# Side-chain swaps in a minibinder against the RecR Toprim domain

The surface covered by this binder had three parts: an exposed strand edge, a neighbouring helix face rich in alanine, and a loop carrying proline and valine. It belonged to the Toprim domain of recombination protein RecR from Herpetosiphon aurantiacus.

Target sequence: RQVCVVEEPLDVVALERTGEFKGLYHVLHGAISPVEGINPEDLRIRELLARLRVEPIEEVILSTNPNLEGDATAAYLAREIIPLGIRVTRLARGLP

Starting binder, 64 residues: PNEDGGIWDLDPGNMSPRFIRKLYATVAAFEKEIKADPKDQKLVKKLSKQIALTRKLLDIVENP

Predicted starting complex, target first:
Amino acid sequence: RQVCVVEEPLDVVALERTGEFKGLYHVLHGAISPVEGINPEDLRIRELLARLRVEPIEEVILSTNPNLEGDATAAYLAREIIPLGIRVTRLARGLP
Amino acid sequence: PNEDGGIWDLDPGNMSPRFIRKLYATVAAFEKEIKADPKDQKLVKKLSKQIALTRKLLDIVENP
């Protein structure tokens, strides 16, 4: 099973419109932002980690935006998830 | 196009030098704001937490 991690609920809609992903979604409801003071504790990260420990998830796909906040969120999540023995990948969300 | 095959193994130590420089610049900017208004204890406490978060991120990417 795969879980795709997104920052906002509308990102789920955008990814569903591609029709290319059939797995589960996890919505963080934000991104880590040192500039805005948004900490990991302010996001649904704790819930994600709990989910990963009880569900048979083989891969987490990070679909955060290609900016400072998205990169910070991806780095933090990778540090927390990889030790669980789960593959972590990141979608390239750049424009052509 | 959507990069279904454009998957990277995300390693904390694989972050770009530009990302790292932005984190250092962020810390410097917050420290400057604290020095400019050290009497605003609410602001100082908030910015100190933001500095701590930024330094934690630096530790992640520099010491994988």

The binder laid a short strand along target V88 to R90 and set its two helices against the target helix around A72 and the loop around P34. All structures and effects described here are a structural model's predictions, plausible but never checked by experiment.

Each step made one or more swaps in the baseline, meaning the best design so far, and was judged against it.

## Step 1: L53I

Binder L53, in the second helix, rested against target I32, P34, N39 and P40. The model said that L53I weakened the interface.

The variant had no reliable placement and was dropped. Isoleucine matches leucine in size but branches closer to the backbone, so shape probably mattered beside this loop.

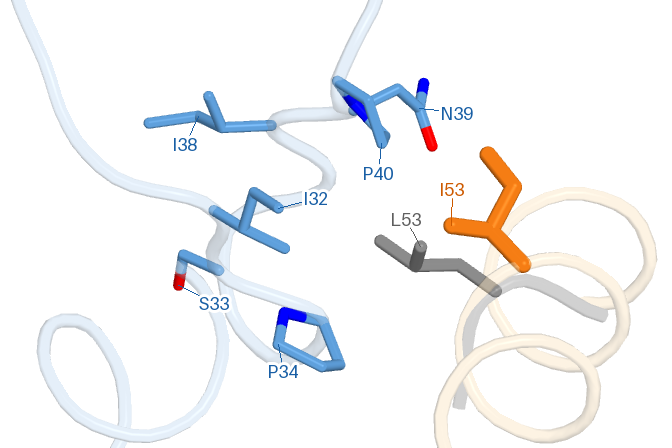
L53I overlaid on the baseline pose near target I32, P34, N39 and P40, with the old side chain gray, the new one orange and target residues blue. Dashes in these pictures mark polar contacts in a single prediction; the text counts only contacts that most of the models share.

## Step 2: W8F/V61E

Binder W8, in the strand, made a backbone hydrogen bond with target R90 and touched A92, while binder V61, in the second helix, grazed target A75. The predicted effect of W8F/V61E on binding was detrimental.

The model could not dock the variant with confidence, and neither swap was kept. The smaller ring, the new charge near a nonpolar patch, or both could have been responsible.

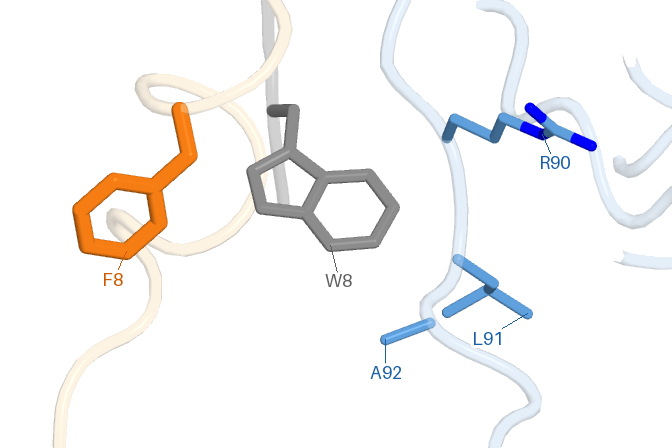
W8F overlaid on the baseline pose beside target R90, L91 and A92.

## Step 3: F30L/I60V

Binder F30, in the first helix, touched target P34, and binder I60, in the second, lay against target A75, Y76 and R79. The F30L/I60V variant's modelled grip was looser than before.

Its position was uncertain, and the baseline stood. Both swaps trimmed nonpolar side chains and may have left gaps, but their contributions could not be separated.

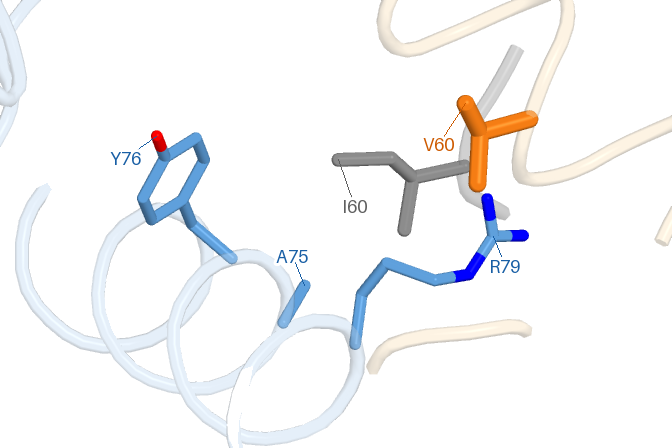
I60V overlaid on the baseline pose beside target A75, Y76 and R79.

## Step 4: N2P

Binder N2, in the amino-terminal loop, contacted target E20. Much tighter binding was computed for N2P, which entered the baseline.

The proline had no lasting target contact, but binder W8 gained packing against target L91. Proline restricts the backbone and may have helped the nearby strand settle, although the contacts alone hardly explained so large a gain.

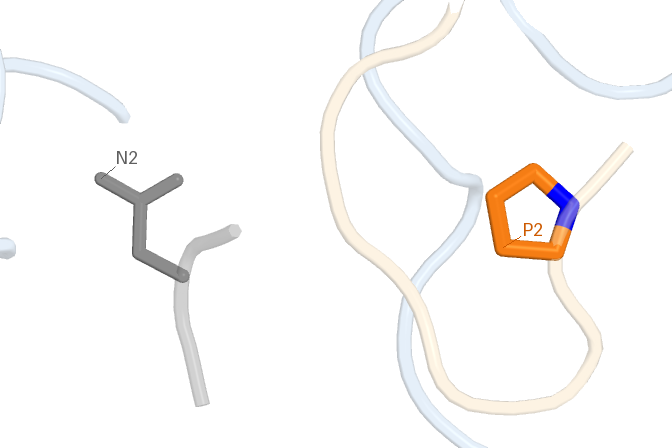
N2P with the old binder overlaid on the new pose and no target residue close enough to draw.

## Step 5: L57Y

Binder L57, in the second helix, sat between target P34 and A72. As far as predicted binding went, L57Y was highly detrimental.

No dependable pose emerged, and leucine stayed. The space where the target's loop met its helix was probably too narrow for a rigid aromatic ring.

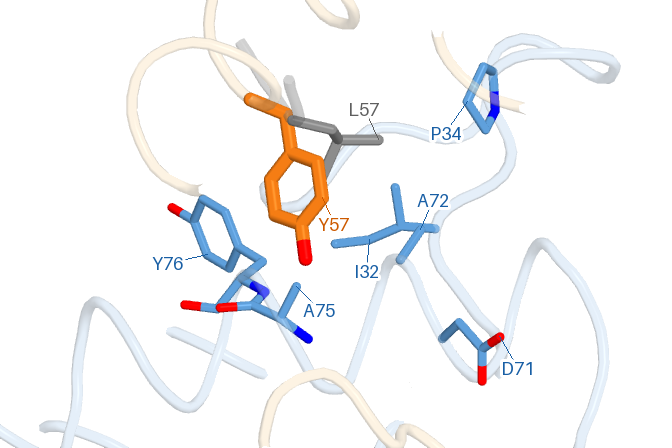
L57Y overlaid on the baseline pose among target I32, P34, A72 and Y76.

## Step 6: N63W

Binder N63, in the carboxy-terminal loop, hydrogen-bonded through its backbone to target R79. The model classified N63W as strongly affinity-reducing.

The variant could not be placed reliably and was discarded. A backbone bond needs no particular side chain, but asparagine readily adopts turn conformations that bulky tryptophan may have disfavored.

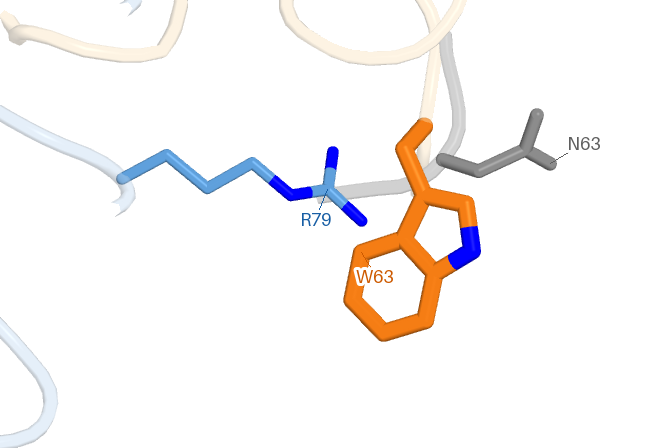
N63W beside target R79.

## Step 7: F19L

Binder F19, in the first helix, covered target L68, D71 and A72. According to the model, F19L greatly weakened the interface.

The bound arrangement became uncertain, and phenylalanine was retained. Leucine is also nonpolar, which suggested that this helix face needed the reach or breadth of the ring.

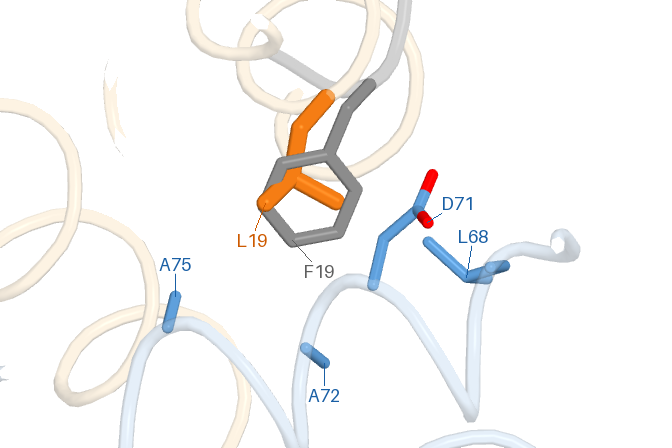
F19L facing target L68, D71, A72 and A75.

## Step 8: D9W

Binder D9, in the strand, formed a salt bridge with target R87. The computed effect of D9W on binding was severely detrimental.

The model settled on no convincing complex, and the swap was dropped. Tryptophan removed the negative charge and added bulk, either of which might have disturbed the strand pairing.

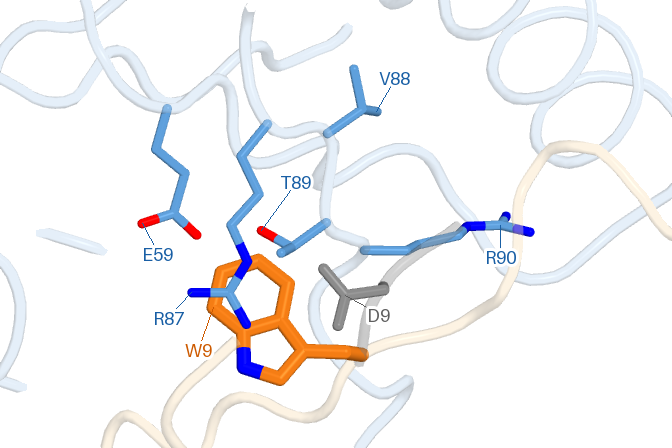
D9W overlaid on the baseline pose near target E59, R87 and T89.

## Step 9: I7Q

In the baseline, binder strand residue I7 leaned on target T89 and L91. The I7Q variant's predicted grip was far looser than before.

There was no trustworthy pose to inspect, and isoleucine stayed. Its branched, nonpolar side chain favors strands and probably covered these neighbours better than flexible, polar glutamine.

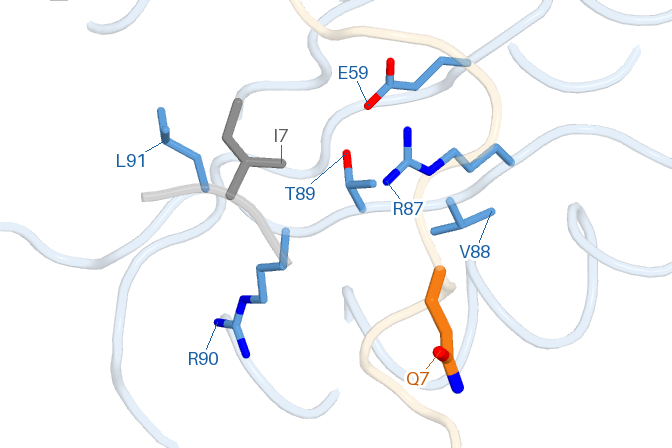
I7Q overlaid on the baseline pose along target R87 to L91.

## Step 10: Q50R

Binder Q50, in the second helix, hydrogen-bonded to the backbone of target P34 and V35 and touched G37. The computation gave much tighter binding for Q50R, which joined N2P in the baseline.

Arginine bonded to the backbone of target V35 and E36 and lay along V35, E36 and G37. Binder F30 moved from target P34 to V35, and binder L10 gained contact with target R90. Arginine's length and multiple hydrogen-bond donors likely suited the loop's exposed carbonyls.

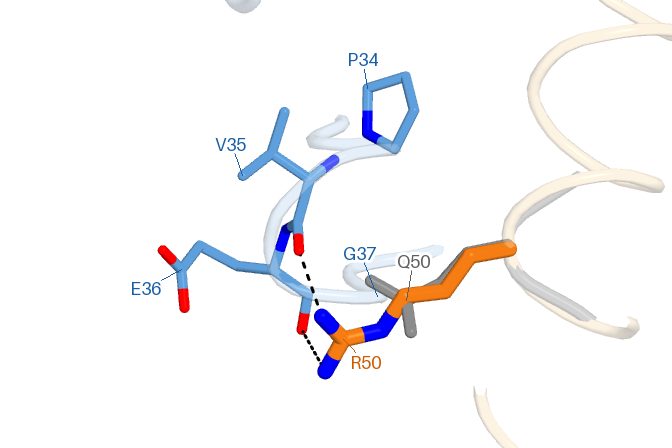
Q50R beside target P34, V35, E36 and G37.

## Step 11: L57F

This swap put phenylalanine in place of binder L57, which still contacted target P34 and A72. For modelled binding, L57F was very harmful.

The variant lacked a credible pose and was set aside. Phenylalanine has no hydroxyl, so this result and L57Y together pointed to the ring itself as the likely problem.

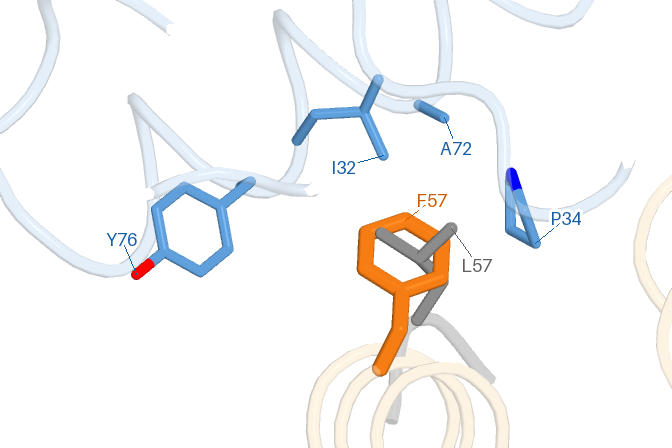
L57F among target I32, P34, A72 and Y76.

## Step 12: F19K

Lysine replaced binder F19, the ring lying over target L68, D71 and A72. The prediction classed F19K as affinity-reducing, and the baseline was unchanged.

Lysine touched target N67, L68 and D71 and formed a salt bridge with D71. Binder M15 picked up target L68 and A72, and binder P12 reached target V88. However, binder D9 lost its bridge to target R87, and binder L10 left target A74 and A78. The new contacts apparently did not repay these losses and that of the ring.

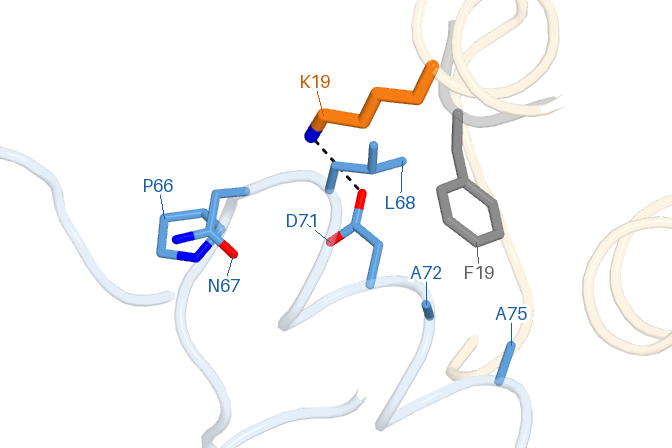
F19K near target N67, L68, D71 and A72.

## Step 13: I7N/D9F

In the binder strand, I7 touched target T89 and L91, and D9 paired with target R87. The model said that I7N/D9F weakened the interface sharply, so neither swap was kept.

Neither new residue held a stable contact, and the binder shifted. Backbone bonds from binder G6 to target A92 and from binder W8 to target R90 disappeared, although binder F30 and L53 regained target P34 and P40, respectively. The strand pairing seemed to depend on its side chains, consistent with I7Q and D9W.

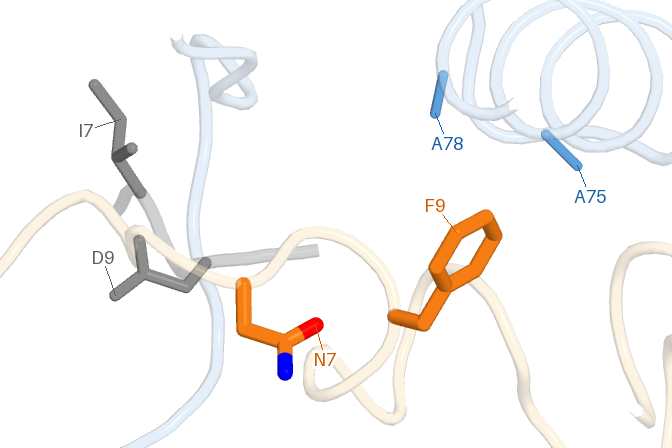
I7N/D9F with the old binder overlaid on the new pose and target A75 and A78 drawn.

## Step 14: P12L/K49G

Binder P12, in the loop after the strand, touched target A78, while binder K49, in the second helix, had no persistent target contact. The predicted effect of P12L/K49G on binding was favorable, and both swaps entered the baseline.

Leucine spread across target A75, A78 and R79, while binder M15 gave up target A75. The glycine made no regular contact. Wider nonpolar coverage of the helix was a plausible reason, but neither swap was tested alone.

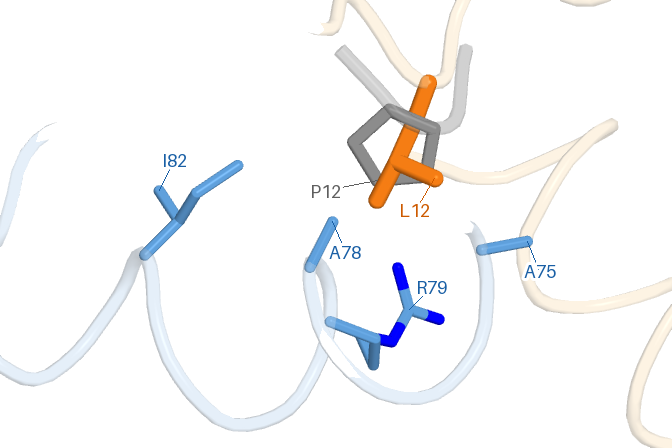
P12L beside target A75, A78, R79 and I82.

## Step 15: D9N

Binder D9, the salt-bridge partner of target R87, became its neutral amide counterpart. The D9N variant's computed grip was much looser than before, and aspartate stayed.

Asparagine only brushed target R87, V88 and T89, and binder L10 lost contact with target R90. Since size hardly changed, the missing charge was the likeliest cause, a loss shared by every replacement tried here.

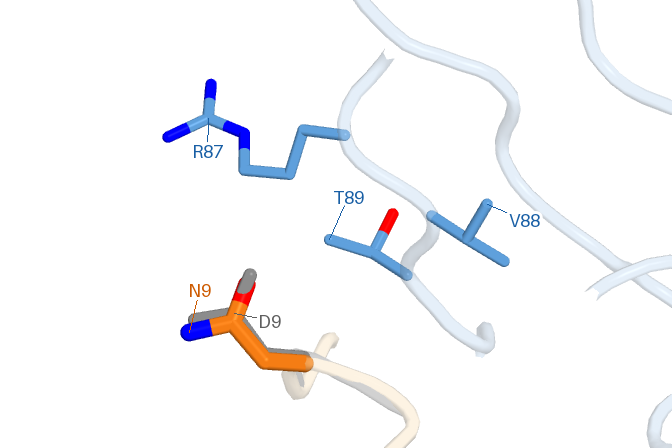
D9N beside target R87, V88 and T89.

## Step 16: G5L/P64Y

Binder G5 and P64, in loops at opposite ends of the chain, made glancing contact with target A92 and R79, respectively. Far weaker binding was computed for G5L/P64Y, and the pair was dropped.

Neither new side chain engaged the target consistently. Target R79 lost its packing with binder L12 and its hydrogen bond with binder N63, and binder R50 no longer packed against target V35. Replacing glycine or proline may have altered the local backbone, though neither swap could be singled out.

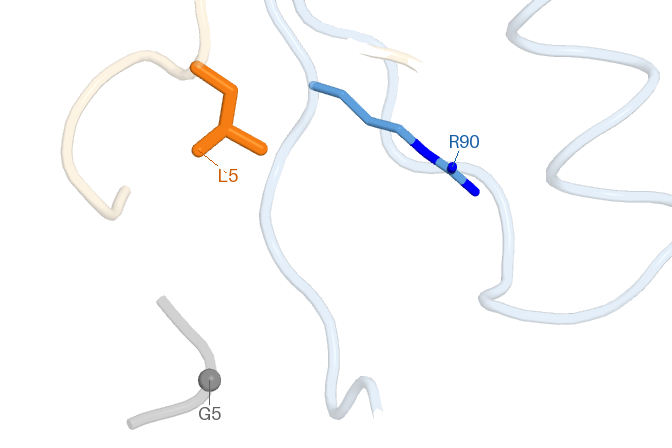
G5L near target R90, with the old binder overlaid on the new pose.

## The resulting design

The best design carried N2P/P12L/K49G/Q50R. Its interface was modelled with confidence, and it was predicted to bind far better than the start.

Final sequence: PPEDGGIWDLDLGNMSPRFIRKLYATVAAFEKEIKADPKDQKLVKKLSGRIALTRKLLDIVENP

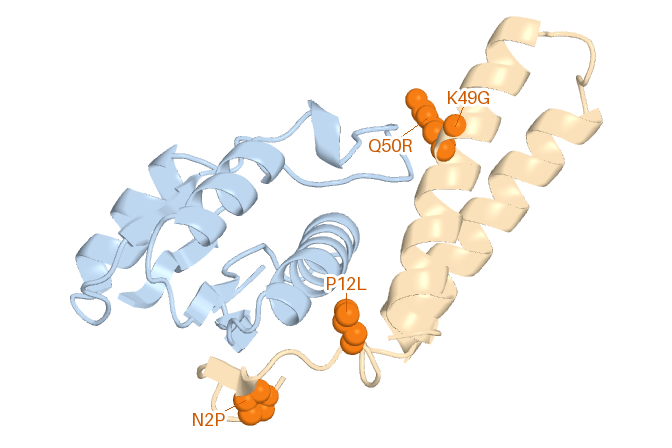
The whole final complex, with the target pale blue, the binder pale orange and the side chains of N2P/P12L/K49G/Q50R as orange spheres.

## What this target wants from a binder

Along the strand edge, the predictions favored backbone pairing of binder G6, W8 and L10 with target A92, R90 and V88. That pairing appeared to need a branched nonpolar residue at binder position 7 and a negative charge at position 9, opposite target R87.

On the helix face, they favored an aromatic ring at binder position 19 and leucine at 57. Binder L12 and I60 added nonpolar cover around target A75 and R79, though both were tested only in paired swaps. At the target loop, the preferred binder residues were leucine at 53 and arginine at 50, which reached the backbone of target V35 and E36. Away from direct contact, proline was favored at binder position 2.

The predictions argued against aromatic rings at binder position 57, isoleucine at 53, leucine or lysine at 19, polar amides at 7, loss of the charge at 9, and tryptophan at 63.